# Editing a nanobody against a Streptomyces sigma factor

The target was a sigma-70 family RNA polymerase sigma factor from Streptomyces.

Target sequence: MSDTAEETTRDEEFDAFYARTNRRLTAHALMRFGRDRQGVEDALQEAYIEAMKRWPKVRACPSPEGWVLTTMRHKLVRDGRRWRNRWKPVELTVPASPTATVEETSEALATLRALTTLPPRQREVIVMATSGMSYQEISAELGITTRGVGSNLHKARARLTLLLSIPPGFDREGERLMSPSPRDPLYAVLSAAAAWLLDGLCAEQRGREPGRGSGNDSGRGHGRGHGRGNR

Starting nanobody, numbered sequentially along the chain: QWQLVESGGGLVQAGGSLRLSCTASGFIISKSNVGWYRQTAGNEREWVAFIRGLFRPYYADSVKGRFTISRDNAKNTVYLQMNSLKPEDTAVYYCAAPKPYKRDSDHWGQGTPVTVSS

Predicted starting complex, target first:
Amino acid sequence: MSDTAEETTRDEEFDAFYARTNRRLTAHALMRFGRDRQGVEDALQEAYIEAMKRWPKVRACPSPEGWVLTTMRHKLVRDGRRWRNRWKPVELTVPASPTATVEETSEALATLRALTTLPPRQREVIVMATSGMSYQEISAELGITTRGVGSNLHKARARLTLLLSIPPGFDREGERLMSPSPRDPLYAVLSAAAAWLLDGLCAEQRGREPGRGSGNDSGRGHGRGHGRGNR
Amino acid sequence: QWQLVESGGGLVQAGGSLRLSCTASGFIISKSNVGWYRQTAGNEREWVAFIRGLFRPYYADSVKGRFTISRDNAKNTVYLQMNSLKPEDTAVYYCAAPKPYKRDSDHWGQGTPVTVSS
Repeated sequence: MSDTAEETTRDEEFDAFYARTNRRLTAHALMRFGRDRQGVEDALQEAYIEAMKRWPKVRACPSPEGWVLTTMRHKLVRDGRRWRNRWKPVELTVPASPTATVEETSEALATLRALTTLPPRQREVIVMATSGMSYQEISAELGITTRGVGSNLHKARARLTLLLSIPPGFDREGERLMSPSPRDPLYAVLSAAAAWLLDGLCAEQRGREPGRGSGNDSGRGHGRGHGRGNR
Repeated sequence: QWQLVESGGGLVQAGGSLRLSCTASGFIISKSNVGWYRQTAGNEREWVAFIRGLFRPYYADSVKGRFTISRDNAKNTVYLQMNSLKPEDTAVYYCAAPKPYKRDSDHWGQGTPVTVSS
């Protein structure tokens, strides 16, 4: 009886964690990995299944979200070696934000397309930096030096600034910004695209759940938040 | 060659307003994402606002709701309307256009000083 009550509490805790994080991690991964939505969602679902099986360990981690993202990355790298050329462009598979104007949507999709043109390491680095990760955190996640993080960030910023026609970041005359900053115009554009994507994913999930009071999301989050396209 | 000339700076009391202008010559401003920057005492420079595409403005968090960027294509000019000014807005304001190619230099104006007194 006490074991059953504690097990029910752990299931509720994991379901709350899943509900709180899944849309945000999906948006991050879509930008970071440049894969179609199905590939991202499949890898994330696998990572959440592993997190559920090991919930006592994962909940004790300093960053349970970080644990899920690391696990997801391992699965994507494994799969990507075999099937990279079969991925659909990410911007063709994502749900539109219902509150965005036509111009906001066009700009967000152009931003997602531009990200897919970057070499994988450069894309991961710029997206992780935009999400607020430090050089040390990115270095640890990717297994590269902090100098390597800086080099990839510089190249990603230079490419995206040209592709998206972004005004220059803050510099000392003739120098581009090298560090991530909320005041950087490129990061404002990337953050707007991330918000657009998150809004679309959140709205889609609500629309797919007829009669939201059915309880599907309240206690059974085990992989169920994996969306099946827009209606 | 490209030129950007800022004007409209001056001294204003806190809570006041100013309108800055950035006039381009040597290129068509509607085909460029000209932006506003400011440099405070202590040499910190920060981005303030720019227009992307036809209508999409972007603003730094510190100025959202107080500043408005706009463009007048007939005059080849970009404006920055600054309302509810604070002493922290005291800076030299620059406009800049992105370089068209990696090897080119970005184009900056000479700057227009803005002082907001308490």

Every structure and binding effect described here was computed, not measured.

## Mutant 1: R to P at position 103

With R to P at position 103, in CDR3, predicted recognition of the target was poorer. The arginine had no steady partner, and the proline only grazed target L162, so the contacts did not explain the loss. The starting design remained the reference, the best so far.

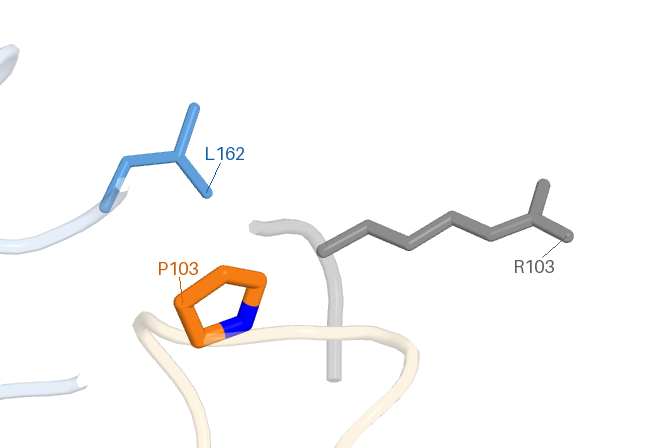
R to P at position 103 near target L162, with the old binder laid onto the new pose, the old side chain gray, the new one orange and the target blue. The close-ups each come from a single predicted structure, whose polar contacts are dashed; the text goes by what most predictions agree on, which may be fewer bonds.

## Mutant 2: G to R at position 53, R to A at 56, R to P at 103

Set against the reference, this triple mutant was a far weaker predicted binder. In the reference's CDR2, G53 had brushed target E103 and E107, while R56 had hydrogen-bonded through its backbone to target E103 and rested against E104 and E107. The mutant could not be placed reliably on the target, leaving each edit's share unclear.

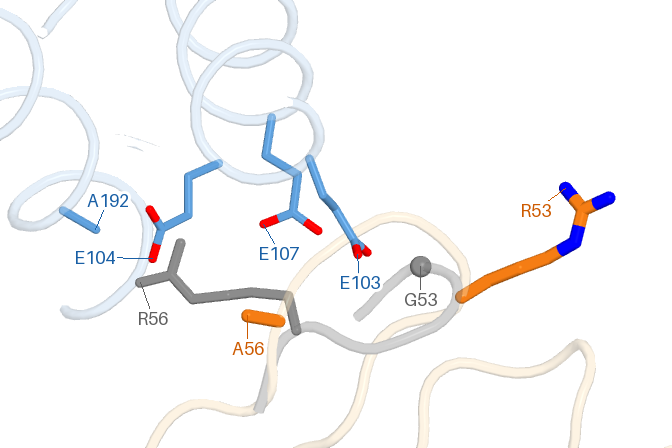
G to R at position 53 and R to A at 56, laid onto the earlier pose near target E103, E104 and E107.

## Mutant 3: G to Q at position 35, Y to R at 58, K to D at 99

With these three edits, the binder was expected to bind far less avidly, and no dependable pose emerged. Binder G35 had lacked a steady contact, Y58 had lain against target A188 and V189, and K99 had sat near the like-charged target R176. Putting a charge on that nonpolar patch may have outweighed any relief of repulsion, but no edit was tested alone.

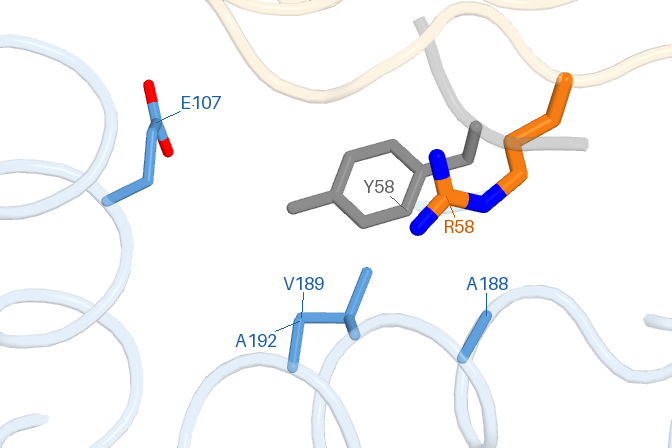
Y to R at position 58, with target E107, A188, V189 and A192.

## Mutant 4: R to A at position 56

Under R to A at position 56, computed binding was about the same. Alanine still touched target E107 but gave up the contact with E104 and the backbone hydrogen bond to E103. A long, positive side chain thus seemed dispensable here, despite the acidic surroundings. The reference stayed as it was.

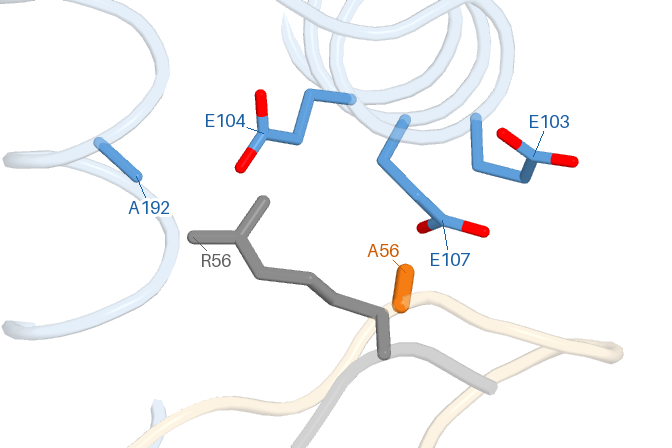
R to A at position 56, with target E103, E104 and E107.

## Mutant 5: D to I at position 106

Edited by D to I at position 106, the binder was predicted to bind less strongly. Both residues at this CDR3 site leaned on target P168, but only aspartate formed a salt bridge with target R176. Losing that charge pair was the likely cost, although CDR2 contacts also shifted. The edit was dropped.

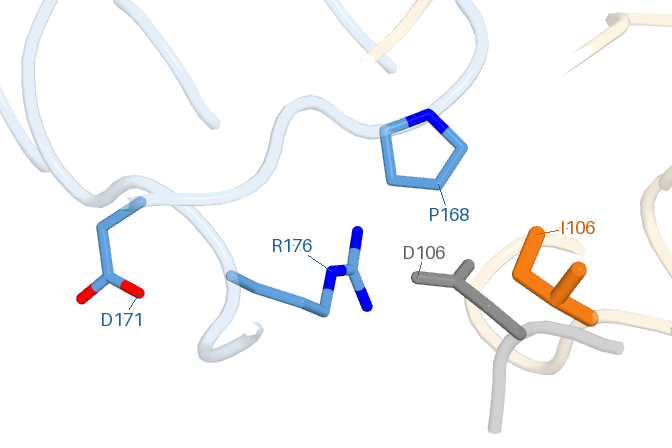
D to I at position 106, with target P168, D171 and R176.

## Mutant 6: N to T at position 33, V to M at 34, R to A at 56

In this mutant, modelled recognition of the target was better, and it became the reference. In CDR1, T33 kept asparagine's hydrogen bond to the backbone of target S165 and shifted its packing to target P167, whose ring suits threonine's methyl group. Binder position 34 made no steady contact before or after, and A56 lay against target E103 and E104. Elsewhere, binder E44, R45 and Y58 gained contacts with target R172, R183 and A192, respectively.

Since the alanine alone had been neutral, the gain probably needed one or both CDR1 edits.

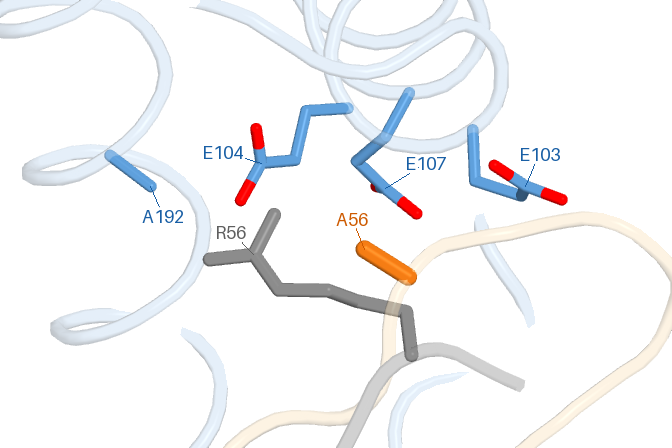
R to A at position 56, with target E103, E104, E107 and A192.

## Mutant 7: F to Y at position 50, R to L at 52, F to I at 55

Compared with the new reference, this CDR2 mutant was a far weaker predicted binder, with no trustworthy pose. Binder F50 had rested on target P167 and P185, and F55 on target E107 and A110. Binder R52 had formed a salt bridge with target E107 and a hydrogen bond to the backbone of L164. Leucine's side chain could supply neither, and tyrosine brought a hydroxyl to a nonpolar site, but any of the three edits could have been responsible.

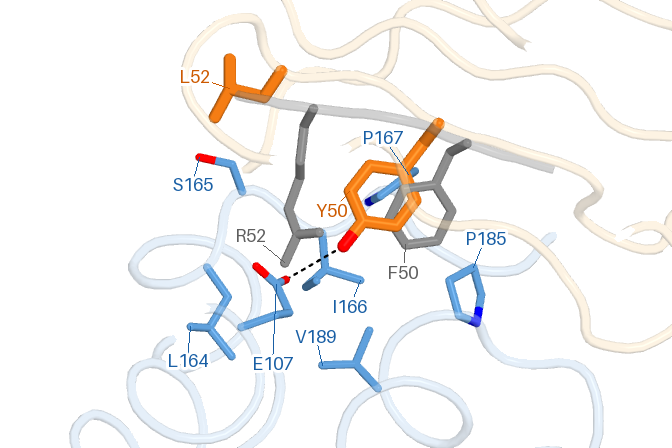
F to Y at position 50 and R to L at 52, with target E107, L164, P167 and P185.

## Mutant 8: F to Y at position 50, A to W at 56, P to W at 100

With these larger aromatic residues, the binder was expected to bind far less avidly. In the reference, F50 had met the target's two prolines, A56 target E103 and E104, and P100 target T161. Crowding was plausible, but no reliable complex was obtained to show it. Tyrosine at 50 had now featured in two large losses without being isolated.

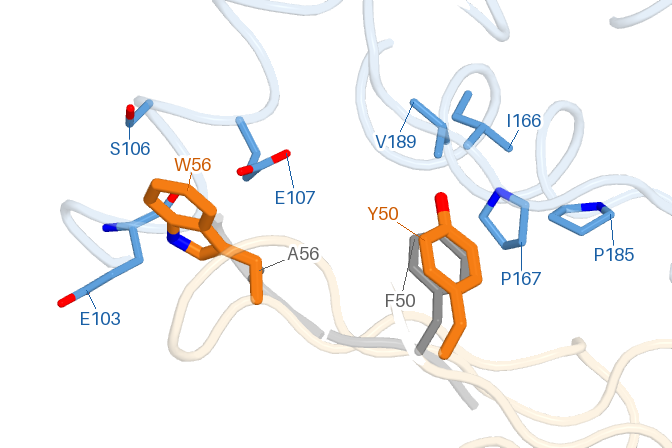
F to Y at position 50 and A to W at 56, with target E103, E107, P167 and P185.

## Mutant 9: P to V at position 98

Under P to V at position 98, computed binding was better, and the edit joined the reference. The proline, in CDR3, had touched target P168, whereas valine settled against P167. Its branched, nonpolar side chain may have fitted the target's proline pair better, or removing the ring may have let the binder's backbone adjust.

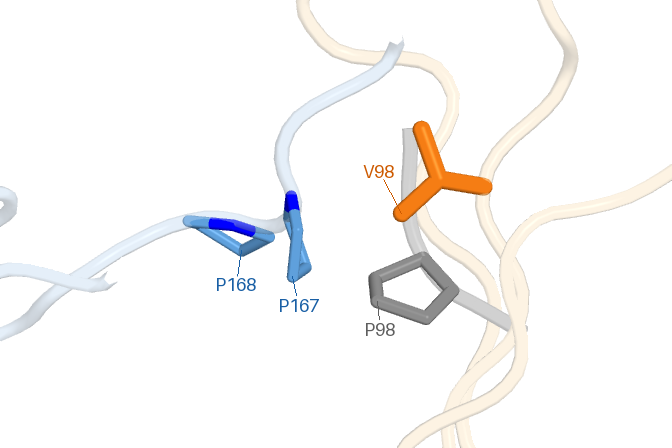
P to V at position 98, with target P167 and P168.

## Mutant 10: R to Y at position 103

Edited by R to Y at position 103, the binder was predicted to bind less strongly. Arginine had only skimmed target A158 and L162, while tyrosine sat against T161, so the contacts offered no clear reason. Arginine stayed in the reference.

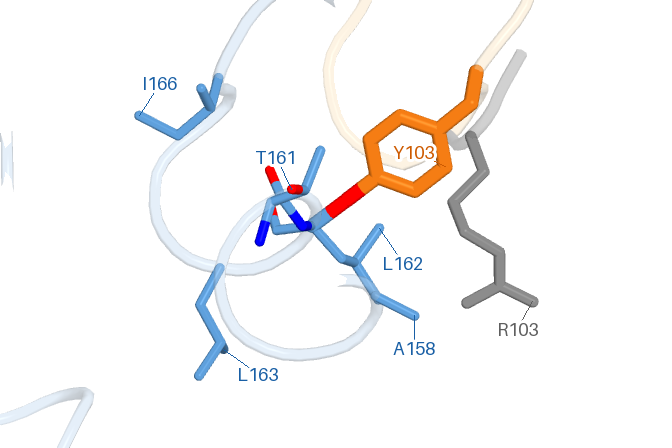
R to Y at position 103, with target A158, T161 and L162.

## Mutant 11: T to E at position 33, A to K at 56, P to L at 100

In this mutant, predicted recognition was far poorer, and the binder adopted a different pose. Its residue 33 left target S165 and P167 and ended up near the like-charged target D11. Residue 56 traded target E103 and E104 for Q45 and a salt bridge with D42, and residue 100 moved from the edge of target S165 to M52. Glutamate may have suited threonine's site poorly, though the edits were not separated.

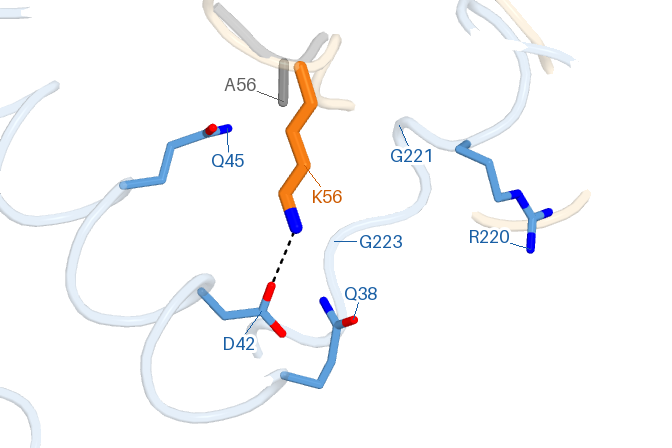
A to K at position 56 near target D42 and Q45, with the old binder laid onto the new pose.

## Mutant 12: G to R at position 53

Set against the reference, the mutant with G to R at position 53 was a far weaker modelled binder. Neither residue held a steady target contact, so the cause was not evident. Glycine allows backbone angles that other residues resist, and CDR2 may have needed that freedom. This edit might also have accounted for much of mutant 2's loss.

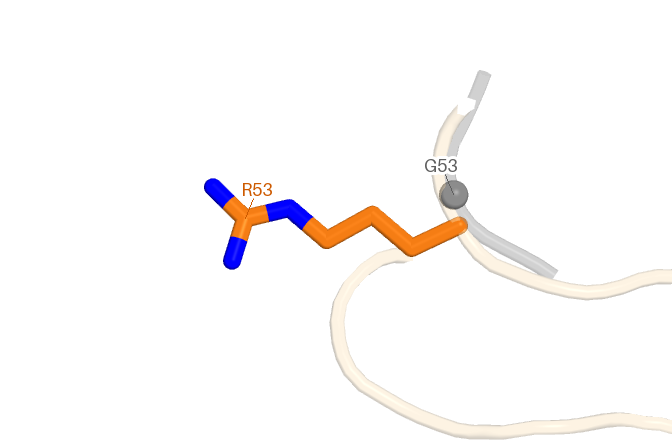
G to R at position 53, with no target residue near enough to draw.

## Mutant 13: F to M at position 55, V to T at 98, D to T at 106

With these edits, the binder was expected to bind about as before, and none was kept. Binder M55 retained phenylalanine's contacts with target S106 and E107 but not A110. Binder T98 only brushed target S165 through P168, where valine had rested on P167. Binder T106 kept target P168 and lost the salt bridge to R176, but binder D104 took that bridge over, perhaps explaining the contrast with mutant 5.

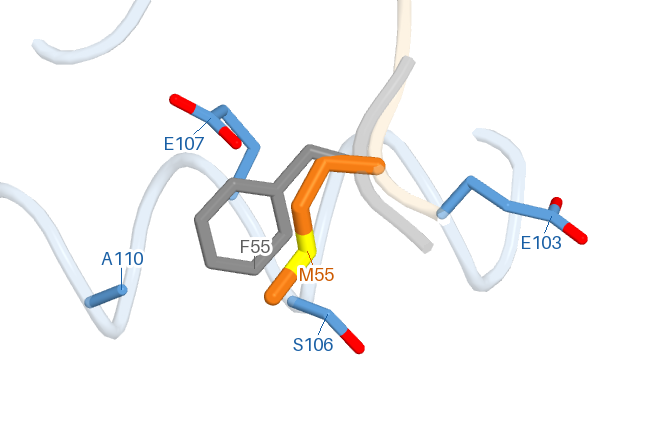
F to M at position 55, with target S106, E107 and A110.

## Mutant 14: F to G at position 55, R to P at 103, D to L at 104

Under these three edits, computed binding was better, and all were kept. Binder G55 exchanged phenylalanine's packing against target S106, E107 and A110 for a backbone hydrogen bond to E107. Nearby, binder R52 lost its bond to the backbone of target L164 but gained one to T111, along with packing against E107 and V189. Binder L104 reached target P168, where aspartate had lacked a steady partner, while P103 lost arginine's faint contacts.

Proline at 103 had been unfavorable alone in the starting design, so the gain more likely came from the other edits or from the combination.

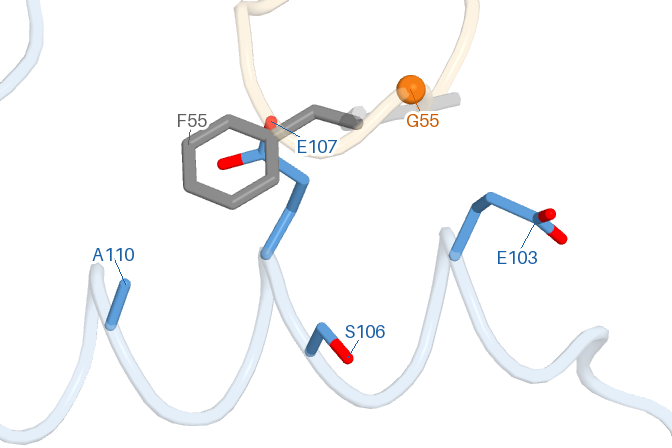
F to G at position 55, with target E103, S106, E107 and A110.

## The resulting design

Mutant 14 was the best overall, with far better predicted binding than the start. It carried T33, M34, G55, A56, V98, P103 and L104.

Final sequence: QWQLVESGGGLVQAGGSLRLSCTASGFIISKSTMGWYRQTAGNEREWVAFIRGLGAPYYADSVKGRFTISRDNAKNTVYLQMNSLKPEDTAVYYCAAVKPYKPLSDHWGQGTPVTVSS

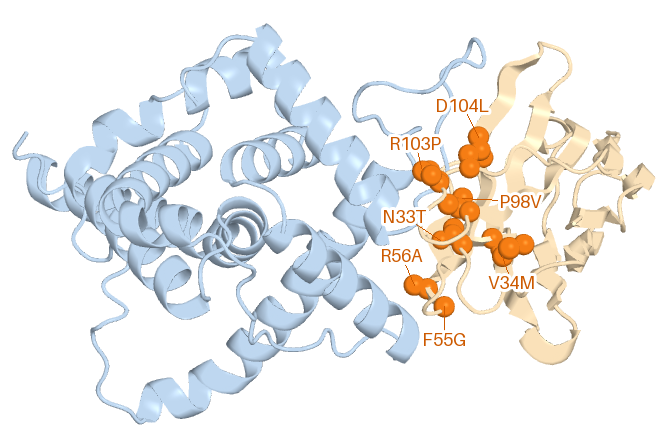
The whole final complex, with the target pale blue, the binder pale orange and side chains that differ from the start as orange spheres.

## What this target wants from a binder

The predictions favored nonpolar packing around the target's S165 to F170 loop, with hydrogen bonds to its backbone. On the binder, that meant a small hydroxyl-bearing T33, aromatic Y37, F50 and W108, and aliphatic V98 and L104. Only the valine was shown to help by a single edit. Binder aromatics W47, F50 and Y58 covered the target helix from P185 to A192, and acidic binder E44 paired with target R183.

At the target's acidic helix, the favored arrangement was a positive binder R52 paired with target E107, plus backbone hydrogen bonds from binder residues 53 to 55. Small side chains sufficed at binder positions 55 and 56.

The predictions argued against arginine at binder position 53, proline or tyrosine as a lone edit at 103, and removing the acid at 106 with no other partner for target R176. Combinations that altered binder F50, R52 or Y58, or put glutamate at 33, also fared very poorly, although the blame could not be assigned to any one edit.